# Reading a Nanobody Interface on PilZ, Side Chain by Side Chain

The target was a Bacillota protein annotated as type IV pilus assembly PilZ, possibly a single domain of it, and the binder was a 118-residue nanobody. Nothing was tested at the bench: all structures and effects on binding here are a model's predictions.

Target sequence: MHVPEGDYEGNYKTHVDEIGKTRLSVYAPHYQGMIIPLQEGTLVEVTFWDDVASYSFMSSVLQRVATPIPMFVLKMPDSIRRVQRRNYVRVSASFPITYQVVEREGLGDLLKGNMLDLSGGGMRFQAKVKLDKGSILYANLELPCGIIGTPGRVCRVEPIEDTKYFSVSVDFYQISERDRDRIIRCVFDIQRDLRKKGLI

Starting nanobody: QVQLVEYGGGSVQAGGYLRLSCVASGSSSTILDMGWYRQAPGKERELVASIFIGGNTNYADSVKGRFTISRDNAKNTVYLQMNSLKPEDTAVYYCAATILDNPDYDYWGQGTQVTVSS

Modelled complex:
């Protein structure tokens, strides 16, 4: 629960007690061991989550309930905005990449790798060198939709058995939403092409 | 400790132009991302444009085609060329940067006022 204005502006955790037709109740949140004394009419933004998405709505405090357990009665919202938690589709893909590890002195040497899979959130690729977890790199992905350059952060490095290569998992770091959308579109095109060929 | 100092703010008539610059100092580590954010009164701070050390740029839709970001990596300086300015561009403009040693922390300048008159 977020209080956007007033003396108690801030973010507070709480739980829903009851949901009615025109109202819902939440337990009164605590801050530093004290119940927050929100007045009737106070505007609040409520954010909640499930396994698939985050949701938010604007409401107001209609009533304060002190007993048997301190609660706020909120106005039932007219609408709930869904803020999607992104679970990106991932596809196996074998496309060239070039990348540079960002080092203390600047961009490092241009290195080559080969993509193993791709999603809107990141990729996995085969590298000739052992990268360190947490490294920042700048990668150019040579995709059918064109070359897309994006920063990334190394989140996992595993040696590939019986080779001198490493499997490097990368989360895209500070990628623009435009470039992310281009990658997602490309992932769906690759997936569709694989289905037409009967490979998935 | 990284310090960011903005230059080039001021007042201008609608349709005019301004060029902002921001100089980063005090970092011994590589600066990853540099960019500009703006905040109008009563509004949330929003991204205007950013540029990564590798050259990748990102623009807000509202400024695309009118503003151009660039950086000089040797001088740790980022520039924002602001053309075809509109009254809605009036805000405090903040420089921001991330560094390699602390890639999840944003460093901020104190901001510079840009005012666009009708």
């Amino acid at each position: 629960m977020h209080v956007p204005e007033g003396d108690y502006e801030g973010n507070y955790k709480t739980h829903v007690d009851e949901i009615g037709k025109t109202r819902l109740s939440v337990y009164a949140p605590h801050y530093q061991g004290m119940i927050i004394p929100l007045q009737e009419g106070t505007l609040v933004e409520v954010t909640f989550w499930d396994d698939v998405a985050s949701y938010s709505f604007m409401s107001s405090v209609l009533q304060r309930v002190a007993t048997p357990i301190p609660m706020f009665v909120l106005k039932m919202p007219d609408s709930i905005r869904r803020v999607q938690r992104r679970n990106y589709v991932r596809v196996s893909a074998s496309f060239p990449i070039t990348y540079q590890v960002v080092e203390r002195e600047g961009l490092g040497d241009l290195l080559k790798g080969n993509m193993l899979d791709l999603s809107g959130g990141g990729m996995r690729f085969q590298a000739k060198v052992k990268l360190d977890k947490g490294s920042i790199l700048y990668a150019n992905l040579e995709l059918p939709c064109g070359i897309i350059g994006t920063p990334g952060r190394v989140c996992r490095v595993e040696p590939i058995e019986d080779t001198k290569y490493f499997s490097v998992s990368v989360d895209f770091y500070q990628i623009s939403e435009r470039d992310r959308d281009r990658i997602i579109r490309c992932v769906f095109d690759i997936q569709r092409d694989l289905r037409k060929k009967g490979l998935i | 400790q990284v310090q960011l100092v903005e230059y080039g703010g001021g007042s201008v008539q609608a349709g005019g132009y301004l060029r902002l610059s921001c100089v980063a100092s005090g970092s011994s580590s590589t600066i990853l991302d540099m960019g500009w954010y703006r905040q109008a009164p009563g509004k949330e701070r929003e991204l205007v444009a950013s540029i990564f050390i590798g050259g990748n740029t990102n623009y807000a839709d509202s400024v695309k085609g009118r503003f151009t970001i660039s950086r000089d990596n040797a001088k740790n300086t980022v520039y924002l060329q602001m053309n075809s300015l509109k009254p809605e561009d009036t805000a405090v403009y903040y420089c921001a940067a991330t560094i390699l040693d602390n890639p999840d922390y944003d460093y901020w300048g104190q901001g510079t006022q840009v005012t666009v008159s009708s």

Residues are numbered sequentially along each chain, with no antibody numbering scheme. The starting design sat against the target's strands and neighboring loops using all three of its CDR loops. In CDR1, S28 and T30 hydrogen-bonded to the target loop around R104, while L32 rested on the target's V102, I136 and Y173. In CDR2, F52 lay against the target's Y138, P151 and Y173. In CDR3, D101 and D104 formed salt bridges with the target's R104 and R153, respectively.

A script chose the substitutions. Each design was built on, and compared with, the baseline, meaning the best design up to that point.

## 1. L32W

The CDR1 leucine lay among the target's V102, I136 and Y173. Replacing it with tryptophan brought a large predicted loss in complex formation.

The model could no longer place the binder with confidence. Tryptophan is hydrophobic too, but its rigid double ring was probably too bulky for a space that suited leucine.

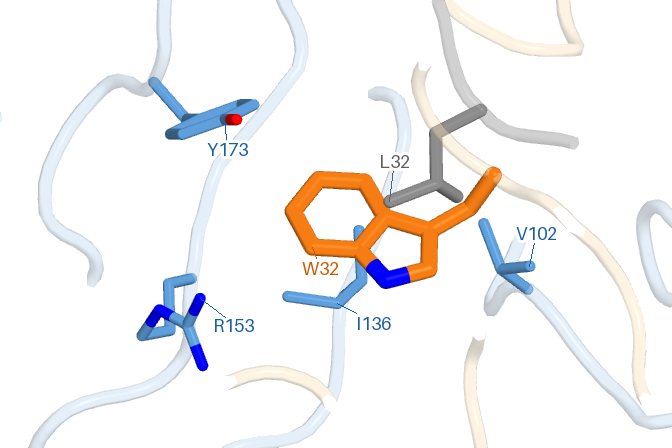
L32W beside the target's V102, I136, R153 and Y173, with the old side chain gray, the new one orange and target residues blue. In every panel, a dashed line is a polar contact in that particular model; only those that persist from model to model count as bonds in the text.

## 2. S28T + I53F + G55V

S28 hydrogen-bonded to the target's R104. In CDR2, I53 touched the target's L107, and G55 had no steady partner. For the binder carrying these substitutions, predicted association was favored over the baseline, and this design took its place.

The pose shifted. F53 spread across the target's V102, G106 and L107, while V55 met the target's L107 and Y138 and made a backbone hydrogen bond to the latter. T28 only grazed the target's R104, T30 lost some contacts, and F52 traded the target's Y173 for V102. Burying more nonpolar surface under CDR2 plausibly outweighed the losses, though no single substitution can be credited.

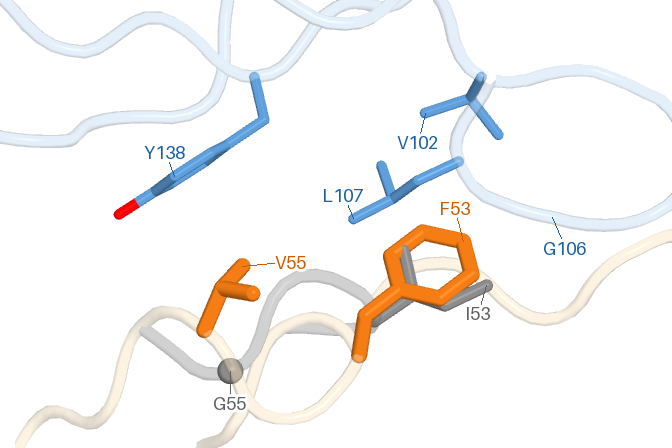
I53F and G55V with the target's V102, G106, L107 and Y138, the old binder overlaid on the new pose.

## 3. N56D + L100Y + D106E

N56 leaned on the target's Y138, L100 sat against the target's V102 and I136, and D106 had no consistent contact. The computed call was much worse.

D56 stayed on the target's Y138, Y100 exchanged the target's I136 for E103, and E106 made a backbone hydrogen bond with the target's I80. Elsewhere, V55 lost its bond to the target's Y138, and T30 and N58 also gave up contacts. A new charge beside an aromatic ring, or a bulkier residue at 100, may have unsettled the fit.

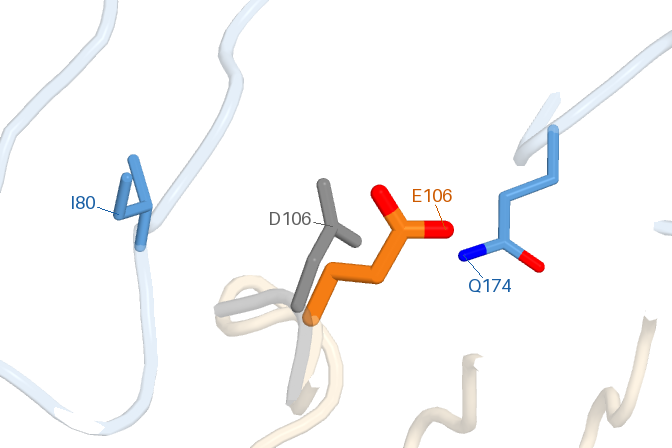
D106E near the target's I80 and Q174, the old binder overlaid on the new pose.

## 4. D33F

D33, in CDR1, touched only the target's Q174. With phenylalanine there, the modelled association improved, and D33F joined the baseline.

The ring kept that contact and extended to the target's P151 and Y173, while N56 regained a hydrogen bond to the backbone of the target's G149. Proline and tyrosine offer good surfaces for an aromatic ring, and probably little to compensate a partly buried carboxylate. Here the gain could be traced to one substitution.

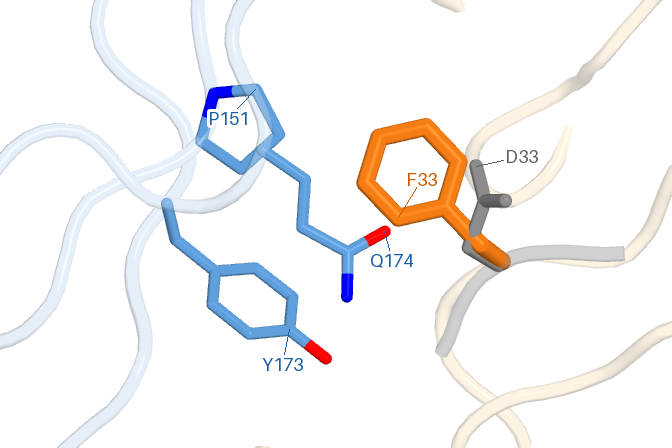
D33F with the target's P151, Y173 and Q174, the old binder overlaid on the new pose.

## 5. F52Y + P103S + D104G

F52 covered the target's V102, Y138 and P151. P103 rested on the target's I136 and Y173, bonding to the tyrosine through its backbone. D104 paired with the target's R153 and also contacted its R81 and R82. These substitutions left the predicted hold far looser.

No reliable pose emerged. The design had added a hydroxyl in nonpolar surroundings, removed a salt bridge and made CDR3 more flexible, and any of these could have contributed.

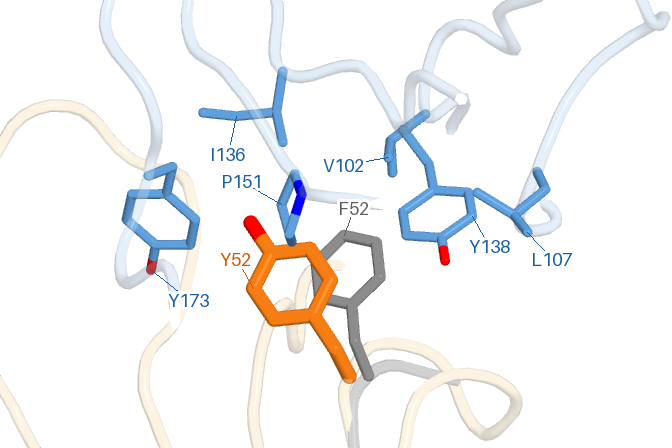
F52Y with the target's V102, L107, I136, Y138, P151 and Y173, the variant overlaid on the earlier pose.

## 6. P103F + Y105F

P103 sat on the target's I136 and Y173, and Y105 lay along the target's S79, I80 and R81. The expected consequence for complex formation was a heavy loss.

The binder's position became uncertain. Y105F removed only a hydroxyl, whereas P103F added bulk and released a backbone constraint. That makes the proline the likelier explanation, although it was never changed alone.

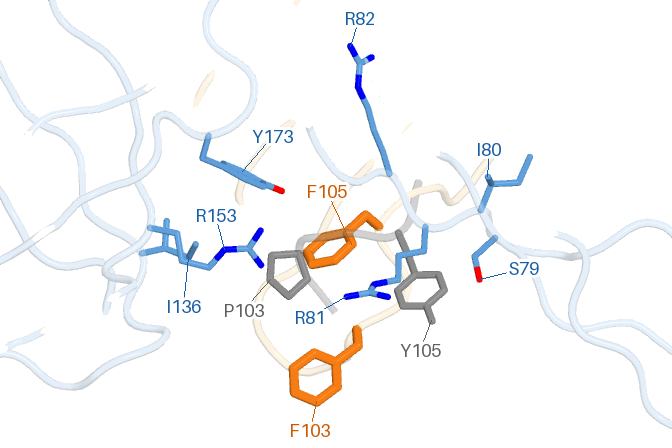
P103F and Y105F with the target's S79, I80, R81, R82, I136, R153 and Y173, the variant overlaid on the earlier pose.

## 7. F33L + F53V + D106E

F33 spanned the target's P151, Y173 and Q174, and F53 the target's V102, G106 and L107. D106 by now shared a backbone hydrogen bond with the target's I80. For this variant, association was predicted to be disfavored relative to the baseline.

E106 preserved that bond, but L33 reached only the target's Q174 and V53 only its L107. V55 and N56 lost hydrogen bonds, though F52 and L100 picked up contacts. The smaller side chains apparently could not cover what the rings had.

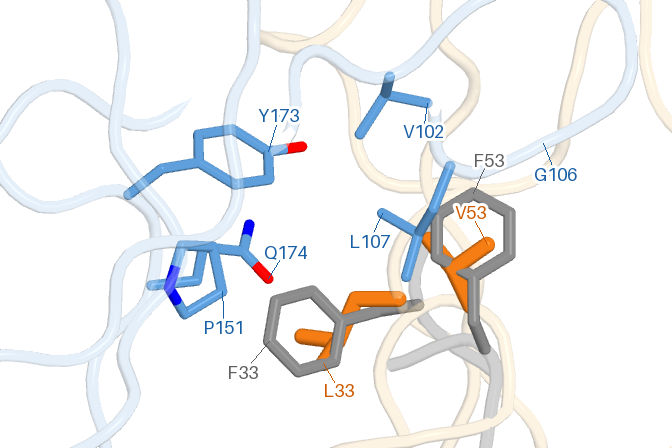
F53V and F33L with the target's V102, G106, L107, P151, Y173 and Q174.

## 8. L32N

Asparagine replaced the leucine lodged against the target's V102, I136 and Y173. The model's call was far worse.

It found no convincing pose. Asparagine is close to leucine in size, so polarity was the probable cause: an amide gives up water on burial and would find few partners here. Together with L32W, this suggested that both size and hydrophobicity mattered.

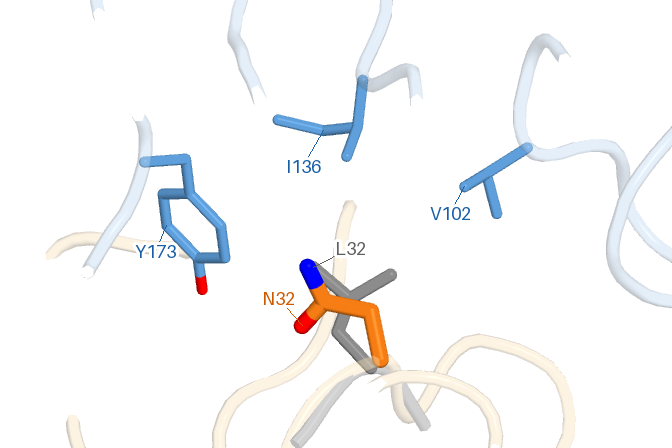
L32N with the target's V102, I136 and Y173, the variant overlaid on the earlier pose.

## 9. D104H + Y107F

The binder's D104 formed the salt bridge to the target's R153, touched its R81 and bonded backbone to backbone with its R82. The binder's Y107 touched the target's S79. With both replaced, the computed association deteriorated.

H104 retained only the contact with the target's R81, and F107 had no steady partner. Histidine cannot supply the negative charge that complements arginine, which may explain much of the decline.

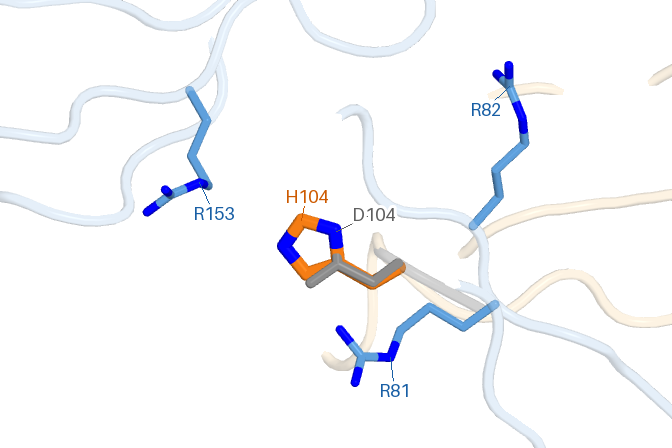
D104H with the target's R81, R82 and R153.

## 10. D104F

The same aspartate, partner to the target's R153, was now changed alone. D104F left the predicted hold much looser.

The ring did lie against the target's R81, R153 and Y173, but the salt bridge and backbone bond were gone. The binder's T98 lost a hydrogen bond to the target's Y173, and F52 and N58 shed contacts too. Extra packing seemed a poor substitute for charge pairing. This was the reverse of position 33, where aspartate had no salt bridge to lose.

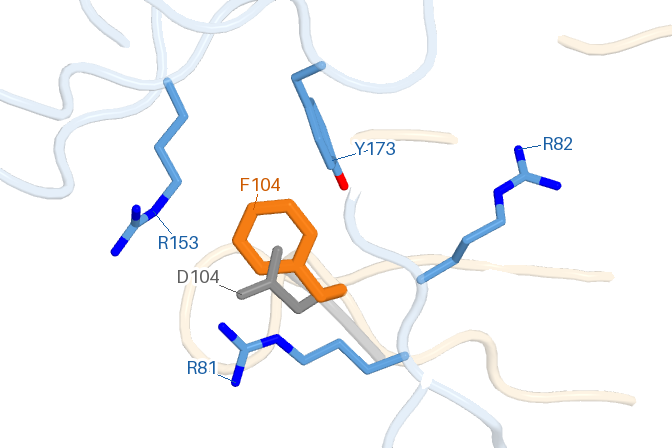
D104F with the target's R81, R82, R153 and Y173.

## 11. L32D + N58H + Y105E

L32 occupied its site on the target's V102, I136 and Y173, N58 hydrogen-bonded to the target's S176, and Y105 ran along the target's S79 to R81. Complex formation was predicted to suffer a large loss.

The model settled on no dependable arrangement. Since even neutral asparagine had been poorly tolerated at 32, a buried charge there might be explanation enough. The effects of the other substitutions could not be separated.

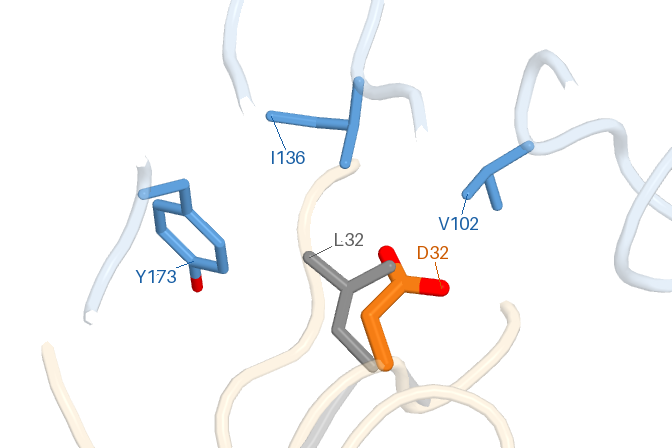
L32D with the target's V102, I136 and Y173, the variant overlaid on the earlier pose.

## 12. F52L + F53L + D106N

F52 and F53 together covered the target's V102, G106, L107, Y138 and P151, while D106 bonded to the backbone of the target's I80. The variant's modelled association was strongly disfavored.

L52 held only the target's P151, L53 moved onto its V102, Y138 and P151, and N106 just brushed its Q174. F33 came off the target's P151 and Y173, and V55 off its L107. Gains by T30 and D101, including a salt bridge, did not compensate. Shrinking the neighboring rings probably disturbed packing well beyond their own positions.

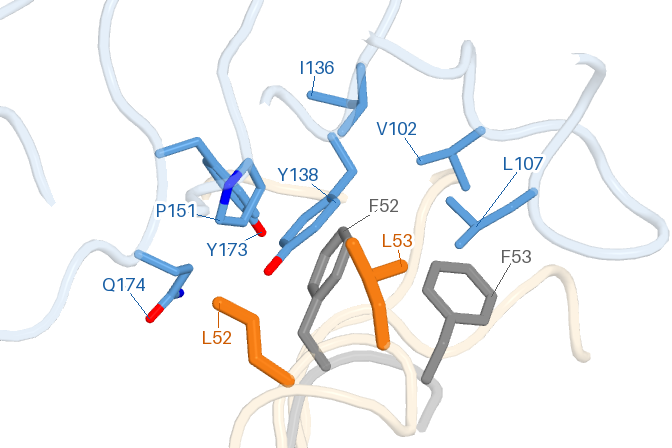
F53L and F52L with the target's V102, L107, I136, Y138, P151, Y173 and Q174.

## 13. Y105S + D106S

Y105 lay on the target's S79, I80 and R81, and D106 had its backbone bond to that same I80. The predicted call was no real difference, so the baseline stayed.

S105 scarcely reached those residues, while S106 kept the bond, which needs no particular side chain. Losing the tyrosine at so little apparent cost suggested that this edge of the interface contributed little.

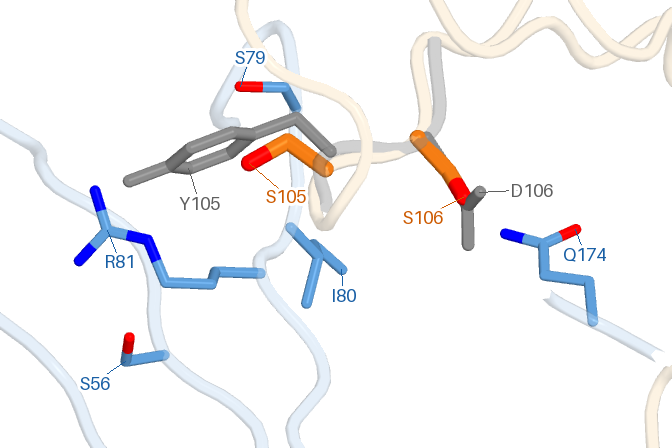
Y105S and D106S with the target's S56, S79, I80, R81 and Q174.

## 14. N56I

N56 rested on the target's Y138 and hydrogen-bonded to the backbone of its G149. With isoleucine, the predicted association fell sharply.

I56 touched the target's Y138 and P151 but could not make the hydrogen bond. V55 lost its own bond to the target's Y138, and N58 slipped off the target's S176. Although it bordered a nonpolar patch, this position seemed to need a small polar group.

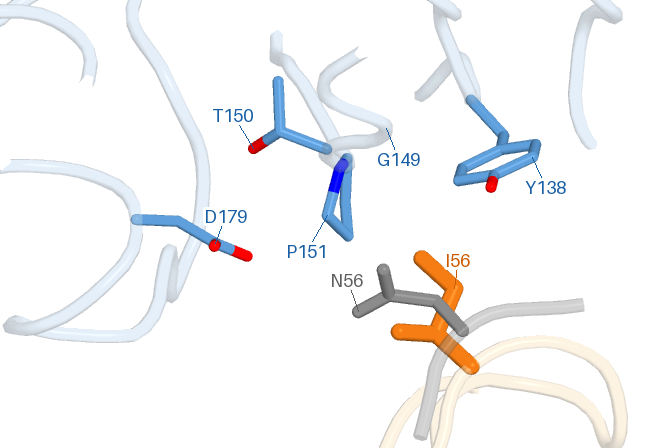
N56I with the target's Y138, G149, T150, P151 and D179.

## 15. N56H + Y107P

This design replaced N56, with its links to the target's Y138 and G149, and the binder's Y107, which touched the target's S79. The pair left the expected hold far looser.

No trustworthy pose was found. Histidine can donate a hydrogen bond, but its ring may not have fitted where the amide did. Proline could also have distorted the base of CDR3.

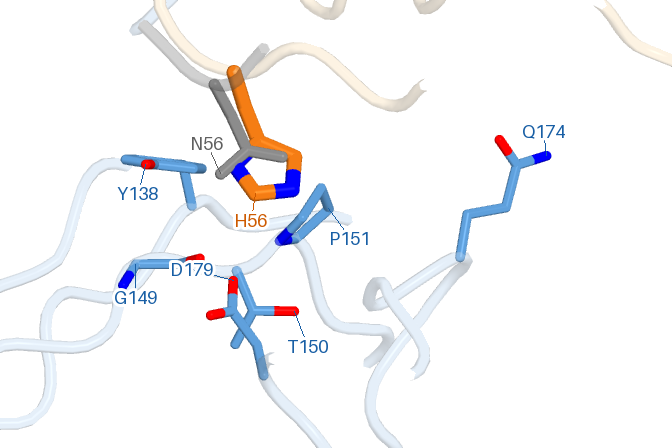
N56H with the target's Y138, G149, T150, P151, Q174 and D179.

## 16. G54K + D106R

G54 had no steady contact, and D106 made its backbone bond with the target's I80. The predicted effect on complex formation was a gain, and this design became the baseline.

K54 found no lasting partner, R106 only grazed the target's Q174 in place of the old bond, and F52 lost the target's V102. These contacts do not explain the improvement. Added positive charge or altered loop preferences are possibilities, but neither was isolated.

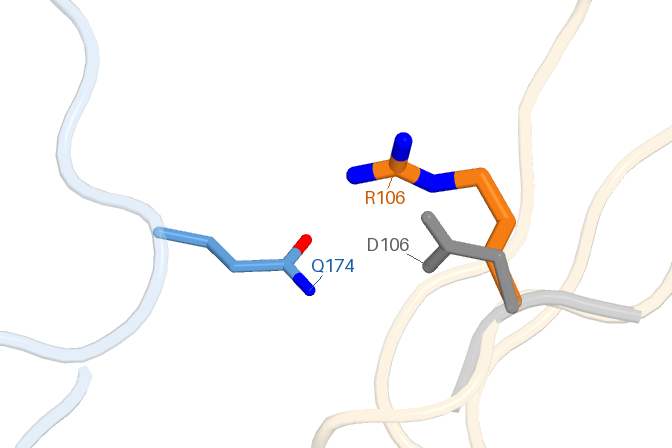
D106R near the target's Q174, the old binder overlaid on the new pose.

## 17. F52V + V55I

F52 sat on the target's Y138 and P151. V55 touched the target's L107 and Y138, with a backbone bond to the tyrosine. For this binder, computed association was heavily disfavored against the baseline.

The pose could not be assigned with confidence. Valine probably left a gap where the ring had been, though the larger residue at 55 may have contributed. Every replacement of F52 had fared badly, always alongside other substitutions.

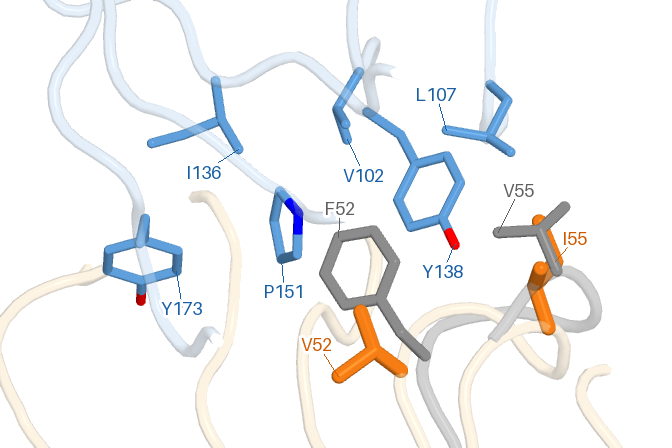
F52V and V55I with the target's V102, L107, I136, Y138, P151 and Y173.

## 18. T30S + Y105P

T30 hydrogen-bonded to the backbone of the target's E103 and R104, while Y105 no longer had a steady contact. The model called it about even, and neither substitution was kept.

S30 preserved those bonds and added backbone-directed bonds at the target's R104 and G106. P105 stayed clear of the target, and T28 and P103 picked up contacts. The hydroxyl shared by serine and threonine appeared sufficient, and the extra contacts brought no evident benefit.

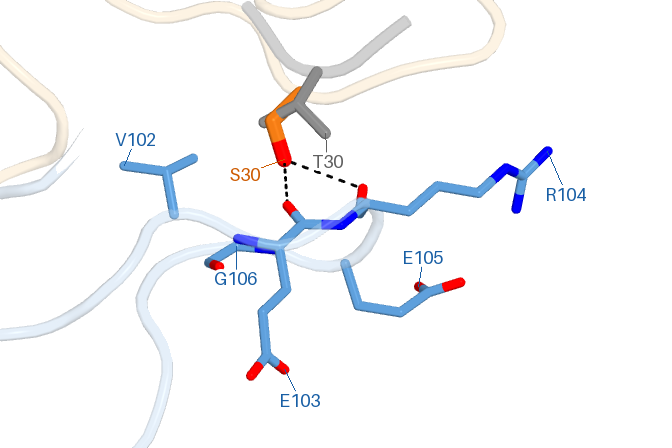
T30S with the target's V102, E103, R104, E105 and G106.

## What this target wants

The best design overall was design 16, carrying S28T + D33F + I53F + G54K + G55V + D106R. It was predicted to bind far better than the start, with a confidently modelled interface.

Final nanobody: QVQLVEYGGGSVQAGGYLRLSCVASGSTSTILFMGWYRQAPGKERELVASIFFKVNTNYADSVKGRFTISRDNAKNTVYLQMNSLKPEDTAVYYCAATILDNPDYRYWGQGTQVTVSS

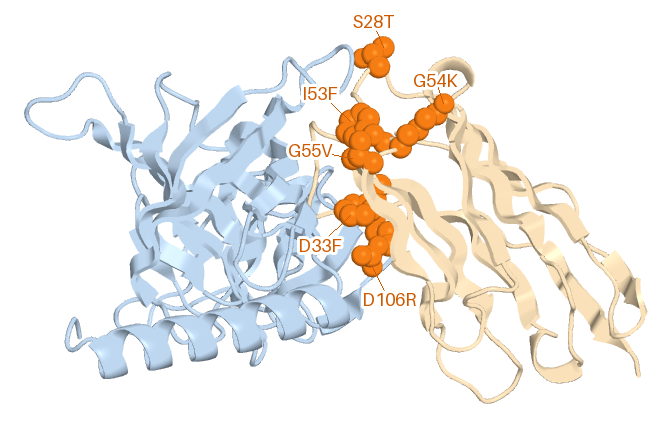
The final complex, with the target pale blue, the binder pale orange and side chains that differ from the start as orange spheres.

The predictions favored a closely fitted hydrophobic center. The binder's position 32 suited leucine, a medium nonpolar side chain, against the target's V102, I136 and Y173. Position 33 preferred phenylalanine over the target's P151 and Y173. The binder's F52, F53, V55, L100 and P103 completed the cover, extending it to the target's L107 and Y138, though the evidence for these came from combined substitutions.

Around that center, the model favored specific polar partners: aspartate at binder position 104 for the target's R153, asparagine at 56 for the backbone of the target's G149, and a small hydroxyl residue at 30 for the backbone of the target's E103 and R104. Binder positions 105 and 106 looked more permissive. The framework's K64 ended up near the target's R178, a like-charge pairing that went unexplored.

The predictions argued against bulk or polarity at 32, against shrinking the aromatic rings at 33, 52 and 53, and against trading the polar interactions at 56 and 104 for more hydrophobic contact.